Client: What chemical problem does this site on the antitoxin HicB from Rothia pose for a nanobody?

The target sequence is: MSIPREKLYTYRVEWSEEDQEFVGTVAEFPSLSCLADSSLDALSGIQQVVLQAIDILEEEGKPVPEP

The starting nanobody is: QVQLQESGGGLVQAGGSLRLSCAASGRTFIIYYMGWYRQAPGKEREFVATISRRGSTNYADSVKGRFTISRDNAKNTVYLQMNSLKPEDTAVYYCAAGQSLSGDPSDPDGLLWFYWGQGTQVTVSS

Predicted starting complex, target first:
Amino acid sequence: MSIPREKLYTYRVEWSEEDQEFVGTVAEFPSLSCLADSSLDALSGIQQVVLQAIDILEEEGKPVPEP
Amino acid sequence: QVQLQESGGGLVQAGGSLRLSCAASGRTFIIYYMGWYRQAPGKEREFVATISRRGSTNYADSVKGRFTISRDNAKNTVYLQMNSLKPEDTAVYYCAAGQSLSGDPSDPDGLLWFYWGQGTQVTVSS
């Protein structure tokens, strides 16, 4: 498999009635999210958050979730 | 691409006050937590305070009752009001921004700091 691991994760974008914003989430990191005014920004934002989380975890020698 | 810019550091006498600011710019909508750390010469960087997007705060025991963290979400800016300053508060203060991996803001191992500022010097003279 040559596809980067984070591209295989399960992303979701939903409207949050409580926040009145779109929320991007990722199944493999349940506590991470991204709130944005558009679905596209919520999706791109959560993908950016995941990449940065992976970088930090790998630098610290901590496990990165499998998809 | 988020940049953090600290300001407000300086020299102050013991017992005095300072207010630090940290402005975030760029794709700031991915930032949920902001916080302050400090590093004195020859010591490791230590936690000072954090604040969540919704205003929940956490403080190091050494600063509780003296320091107050706050944020202005419209300006993407976090503040640290430092009162009753002591010489041991002398350090470079760093702003940080990120999210919580665990969902528990009191768990320092669960905080993921994506971005750091350049630091601002605070010197407290006796």

Consultant: A binder has to cover hydrophobic side chains on a helix while accommodating polar loop residues and a cluster of acidic ones. Every structure and outcome here is computed, so the verdicts reflect predictions rather than measured affinities. Numbering runs sequentially along each chain, without an antibody scheme.

Client: What does Arg27→His/Gln99→Met/Gly103→Asn do to the nanobody?

Consultant: Predicted affinity falls sharply against the parent, meaning the best design so far. In the parent, Arg27 in CDR1 hydrogen-bonds to target Ser44 and Gln48. In CDR3, Gln99 lies against target Leu32 and Val49 and bonds to the target's Ser33 backbone, while Gly103 grazes target Ser31. The mutant cannot be placed reliably, so the cause is unresolved.

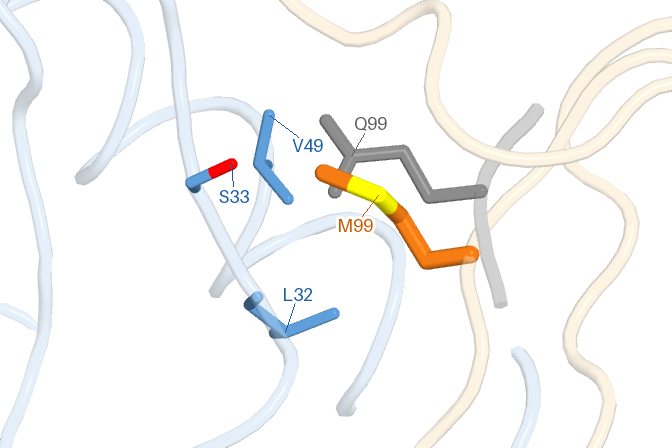
Gln99→Met beside target Leu32, Ser33 and Val49, with the old side chain gray, the new one orange and target residues blue. Each close-up shows one of several predicted models, with close polar atoms joined by dashes; a bond that most other predictions lack is treated as absent in the text.

Client: And Ser100→Val?

Consultant: It scores below the parent. Ser100 in CDR3 only brushes target Ser31 and Leu32. A branched, nonpolar side chain may suit that spot poorly, but there is no dependable model of the complex to show it.

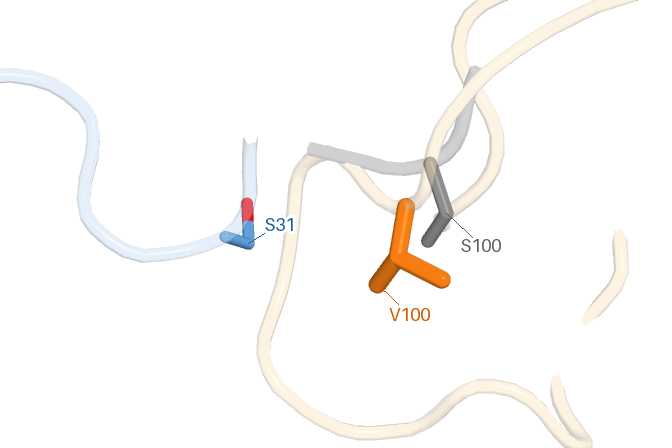
Ser100→Val beside target Ser31.

Client: How about Arg54→His/Gln99→Ser?

Consultant: The calculation disfavors it. Arg54 in CDR2 forms salt bridges with target Glu18 and Asp19. Histidine is mostly neutral, and serine lacks glutamine's reach, so either could matter, though the mutant's placement is uncertain.

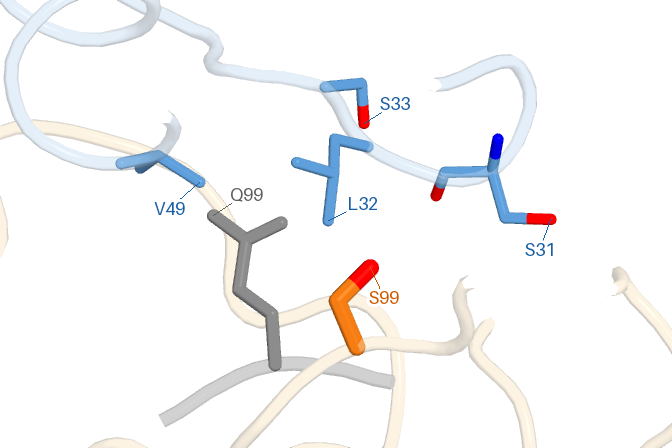
Gln99→Ser among target Ser31, Leu32, Ser33 and Val49.

Client: What happens with Arg27→Lys/Phe29→Ser?

Consultant: Predicted affinity rises, and this becomes the parent. Lys27 keeps the hydrogen bond to target Gln48 but drops the one to target Ser44. The binder's Phe29 rests against target Cys34 and Asp41, whereas Ser29 merely skims target Cys34 and Leu35. These reduced contacts do not explain the gain.

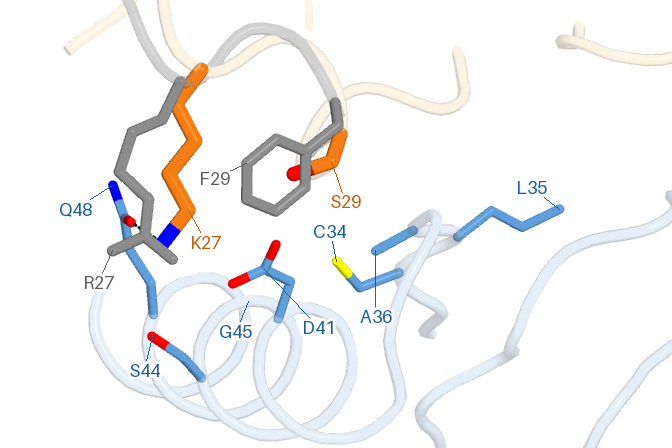
Arg27→Lys/Phe29→Ser near target Cys34, Asp41, Ser44 and Gln48.

Client: And Gln99→Val/Leu112→Ile?

Consultant: That is a poorer predicted binder. Val99 still meets target Leu32 but loses target Val49, and its side chain cannot make the backbone hydrogen bond. In CDR3, Leu112 covers target Ala53 and Ile56, while Ile112 reaches only the latter. New contacts from binder Leu101 to target Leu32 and Leu57 apparently do not compensate.

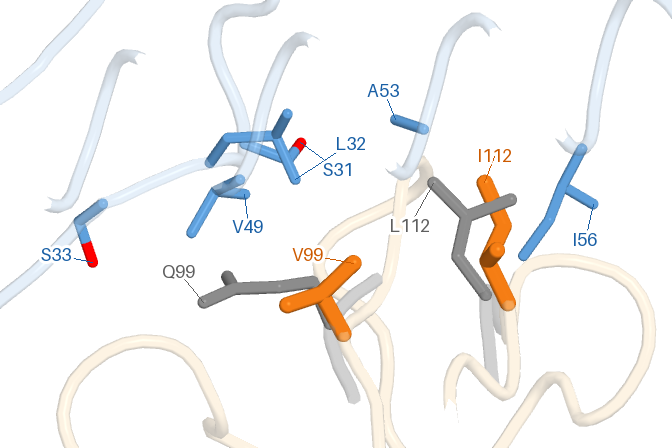
Gln99→Val/Leu112→Ile with target Leu32, Ser33, Val49, Ala53 and Ile56.

Client: What about Ser29→Phe/Tyr32→Ser/Gln99→Ala?

Consultant: It scores far below the parent. Binder Phe29 settles against target Cys34 and Ala36, but shortening Tyr32 in CDR1 gives up target Leu35, and Ala99 retains only a faint touch on target Leu32. Lys27 also loses its hydrogen bond. The losses probably outweigh the added packing.

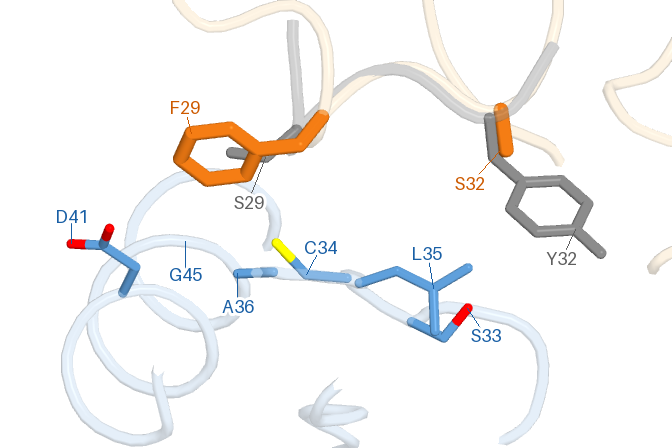
Ser29→Phe/Tyr32→Ser along target Ser33, Cys34, Leu35 and Ala36.

Client: How does Phe114→Trp fare?

Consultant: It underperforms in silico. Either CDR3 ring sits against target Val49, Gln52 and Ile56. Although binder Leu101 gains target Leu57, Tyr115 loses its hydrogen bond to target Gln52, and Arg54 its salt bridge to target Glu18. The larger ring may shift how the nanobody sits.

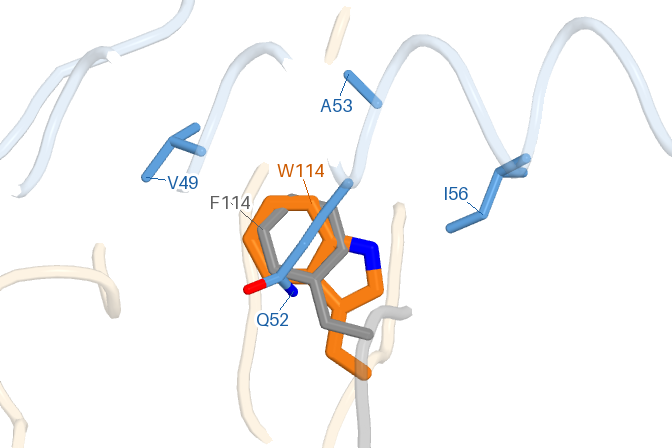
Phe114→Trp against target Val49, Gln52, Ala53 and Ile56.

Client: And Ser100→Arg/Asp109→Gly?

Consultant: Predicted affinity falls steeply. Both CDR3 residues make only glancing contact in the parent, Asp109 with target Lys62, and the mutant has no trustworthy arrangement on the target. Added bulk, altered charge or a looser loop could be responsible.

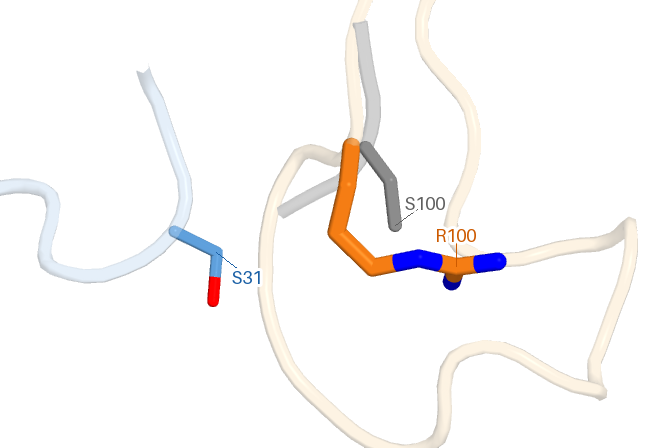
Ser100→Arg, laid onto the parent's pose, beside target Ser31.

Client: What does Ser29→Tyr/Arg54→Gly/Gln99→Ala do?

Consultant: The calculation strongly disfavors it. Its binding geometry is uncertain, but glycine cannot replace Arg54's salt bridges, nor alanine Gln99's side-chain hydrogen bonding. Tyrosine's effect cannot be separated here.

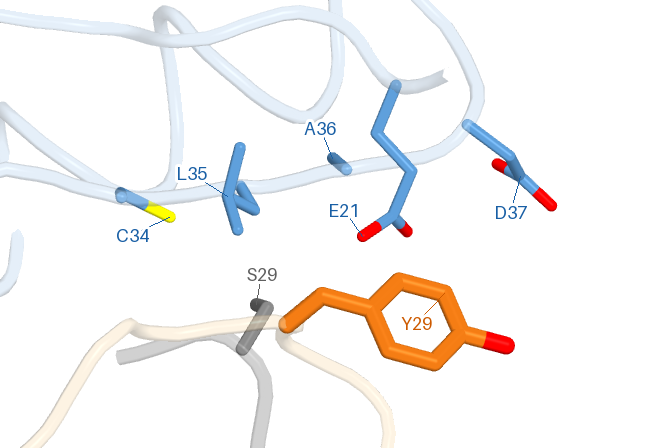
Ser29→Tyr near target Glu21, Cys34, Leu35, Ala36 and Asp37.

Client: How about Ser29→Ala/Arg53→Ser/Phe114→Ala?

Consultant: It is a much poorer predicted binder. In the parent, Arg53 in CDR2 pairs with target Glu21 and leans on target Leu35, while Phe114 covers the target helix. Trimming both plausibly removes two supports, though no clear binding mode emerges to confirm that.

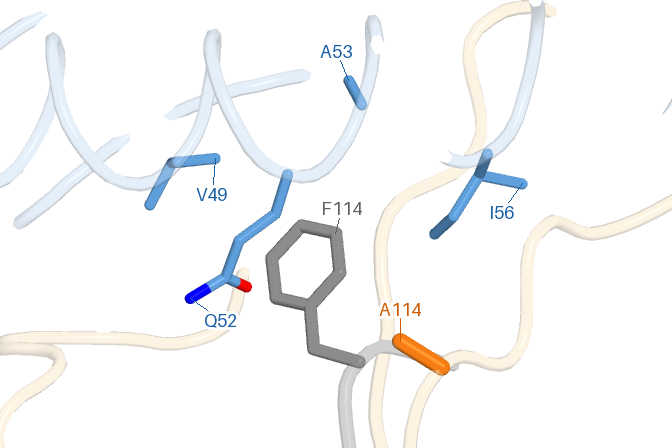
Phe114→Ala opposite target Val49, Gln52, Ala53 and Ile56.

Client: And Arg54→Gly alone?

Consultant: Predicted affinity falls. The salt bridges to target Glu18 and Asp19 disappear, and glycine makes no lasting contact in their place. This suggests that the acidic loop rewards a long, positive side chain.

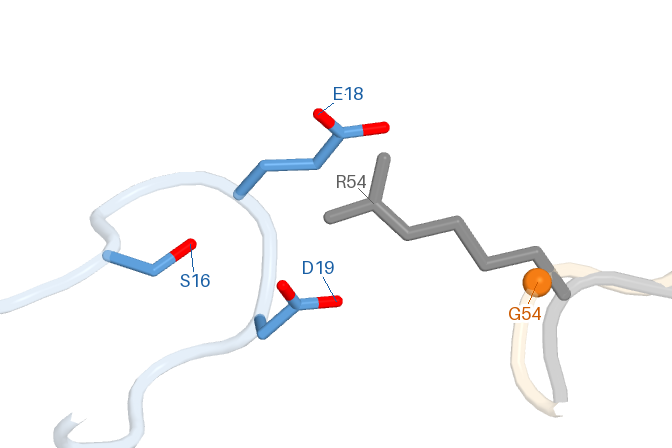
Arg54→Gly near target Ser16, Glu18 and Asp19.

Client: And Ser29→Tyr alone?

Consultant: It outperforms the parent in silico and replaces it. Where serine hardly reaches the surface, tyrosine spreads across target Cys34, Ala36, Asp41 and Gly45. That packing between strand and helix seems to outweigh losing Lys27's bond to target Gln48 and Arg54's bridge to target Glu18.

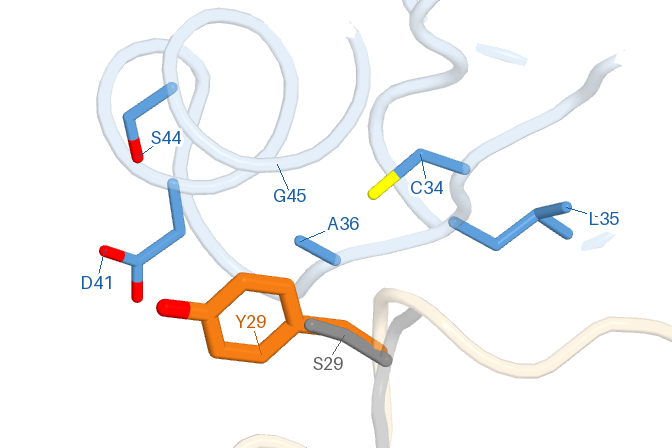
Ser29→Tyr with target Cys34, Ala36, Asp41 and Gly45.

Client: What happens with Leu101→Ile/Tyr115→His?

Consultant: This scores below the parent. Leu101 contacts target Leu57 and bonds through its own backbone to target Ser31, whereas Ile101 lies against the target's Phe29 instead. His115 only grazes target Gln52, without tyrosine's hydrogen bond. Either CDR3 change could account for the decline.

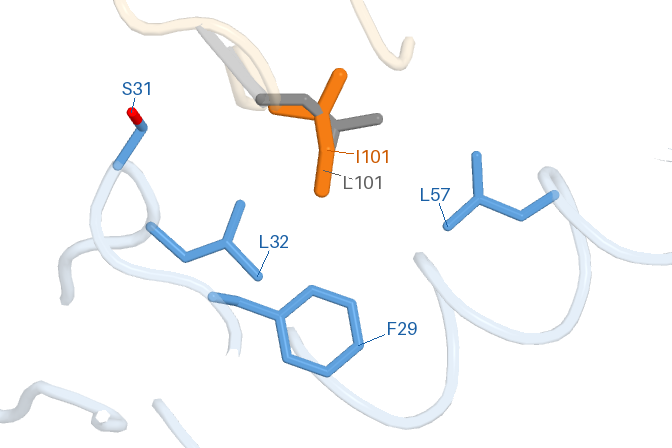
Leu101→Ile among target Phe29, Ser31, Leu32 and Leu57.

Client: What about Tyr32→Ala/Arg53→Asp?

Consultant: It is disfavored by the calculation. Ala32 loses the ring's contacts with target Ser33 and Leu35. Asp53 just brushes target Ser33, forfeiting arginine's salt bridge to target Glu21 and hydrogen bond to the target's Leu35 backbone. That glutamate may also repel it.

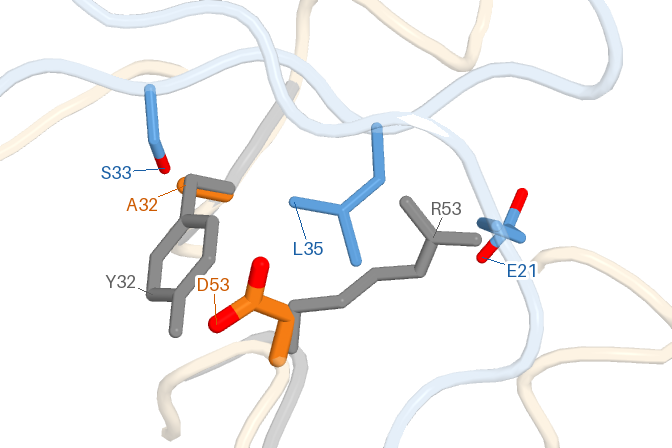
Tyr32→Ala/Arg53→Asp near target Glu21, Ser33 and Leu35.

Client: How does Tyr29→Ser/Pro108→Glu/Leu111→Phe fare?

Consultant: Predicted affinity rises, and all three mutations carry forward. Ser29 trades tyrosine's packing for light touches along target Ser33 to Ala36. Lys27 regains its bond to target Gln48, while Tyr32 loses target Ser33 and Leu101 its bond to target Ser31. CDR3 positions 108 and 111 make no sustained target contact before or after, so the contacts leave the gain unexplained. An effect on loop shape is possible.

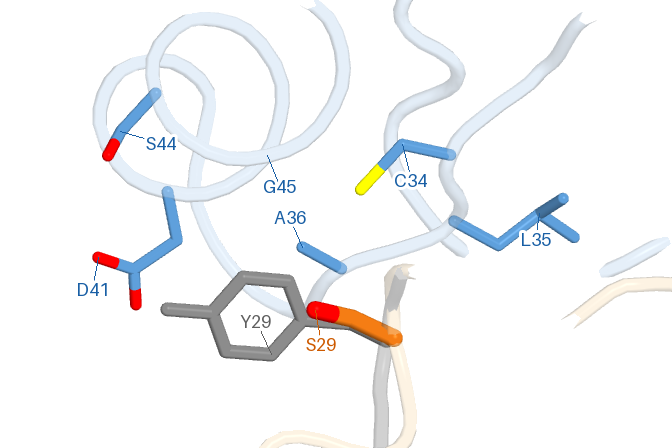
Tyr29→Ser with target Cys34, Ala36, Asp41 and Gly45.

Client: And Leu112→Ile/Phe114→Tyr?

Consultant: It underperforms by a wide margin in silico. Together, the parent's Leu112 and Phe114 cover target Val49, Gln52, Ala53 and Ile56. Different branching or an added hydroxyl may fit this largely nonpolar patch poorly, but the mutant's position is too uncertain to tell.

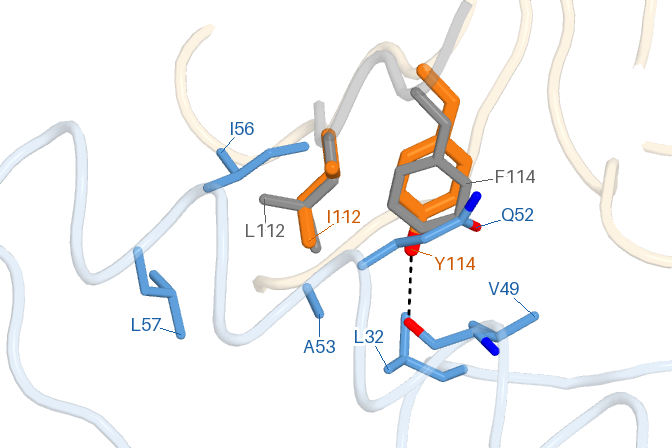
Leu112→Ile/Phe114→Tyr by target Val49, Gln52, Ala53 and Ile56.

Client: What does Tyr115→Ser do?

Consultant: Predicted affinity falls sharply. Tyr115 hydrogen-bonds to target Gln52, whereas Ser115 makes no persistent contact. Both carry a hydroxyl, so the ring probably matters for holding it within reach, and perhaps for supporting the loop.

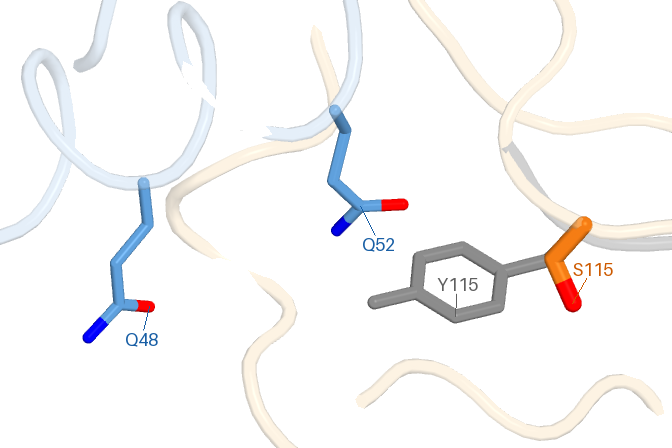
Tyr115→Ser near target Gln48 and Gln52.

Client: How about Ser29→Thr/Ser102→Asn?

Consultant: That scores far below the parent. Thr29, like serine, only skims the target strand. In CDR3, Asn102 loses the hydrogen bond from Ser102's backbone to target Ser31, although Leu101 gains target Leu57. The lost bond is a plausible cause, but neither mutation appears alone.

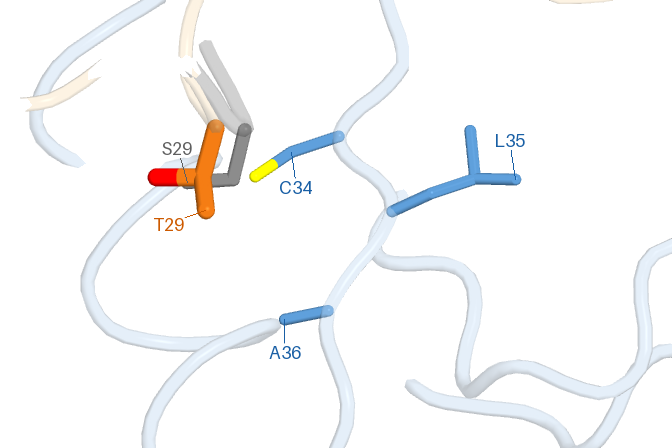
Ser29→Thr beside target Cys34, Leu35 and Ala36.

Client: And Arg53→Gly?

Consultant: It is a poorer predicted binder. Glycine keeps neither the salt bridge to target Glu21 nor the contact with target Leu35. Arginine probably contributes through both its charged tip and its hydrocarbon stem.

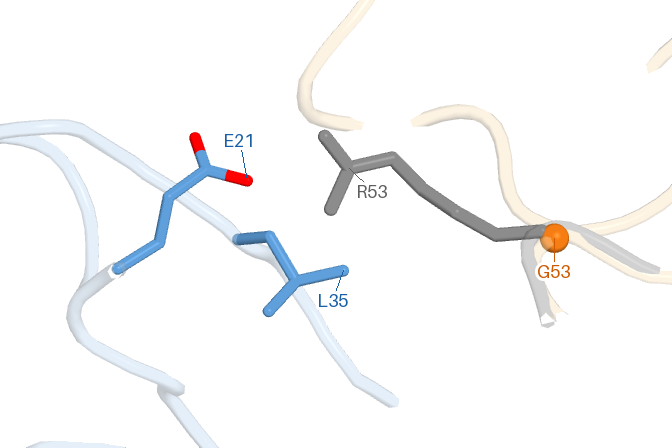
Arg53→Gly near target Glu21 and Leu35.

Client: Which design comes out best overall?

Consultant: The one carrying Arg27→Lys/Phe29→Ser/Pro108→Glu/Leu111→Phe relative to the start. It is a far better predicted binder than the starting nanobody, and its interface is modelled with confidence.

Its sequence is: QVQLQESGGGLVQAGGSLRLSCAASGKTSIIYYMGWYRQAPGKEREFVATISRRGSTNYADSVKGRFTISRDNAKNTVYLQMNSLKPEDTAVYYCAAGQSLSGDPSDEDGFLWFYWGQGTQVTVSS

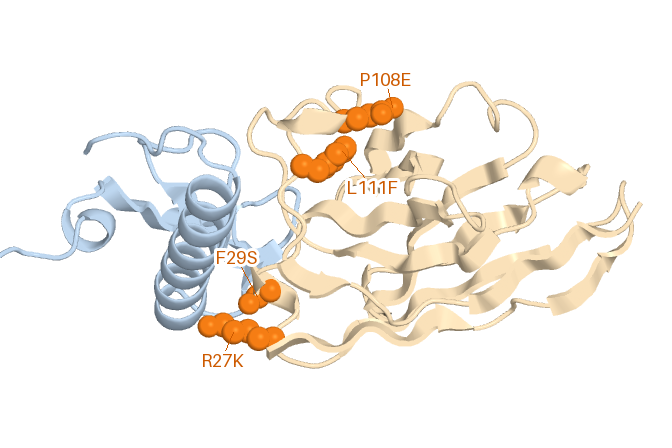
The whole final complex, with the target pale blue, the binder pale orange and side chains that differ from the start as orange spheres.

Client: So what does this target want from a binder?

Consultant: The predictions favor hydrophobic cover for the helix: binder Ile30 against target Gly45, Gln48 and Val49, with Leu112 and Phe114 over the stretch from target Val49 to Ile56. Alongside, they favor long hydrogen-bonding side chains, with Tyr115 reaching target Gln52 and Lys27 reaching target Gln48.

At the acidic cluster, they favor arginines at binder positions 53 and 54, facing target Glu21 and Asp19. Along the neighboring loop and strand, they favor keeping Gln99 bonded to the target's Ser33 backbone, Tyr32 on target Leu35, Leu101 on target Phe29, and small residues at 100, 102 and 103 near target Ser31. Much of the evidence for that group comes from combined mutations. Binder position 29 accepts serine or tyrosine, with tyrosine favored in the only direct comparison.

The calculation disfavors removing either CDR2 arginine, shortening Tyr115, enlarging Phe114 to tryptophan or putting valine at 100. Every mutant that replaces Gln99 also scores lower, though each carries other changes.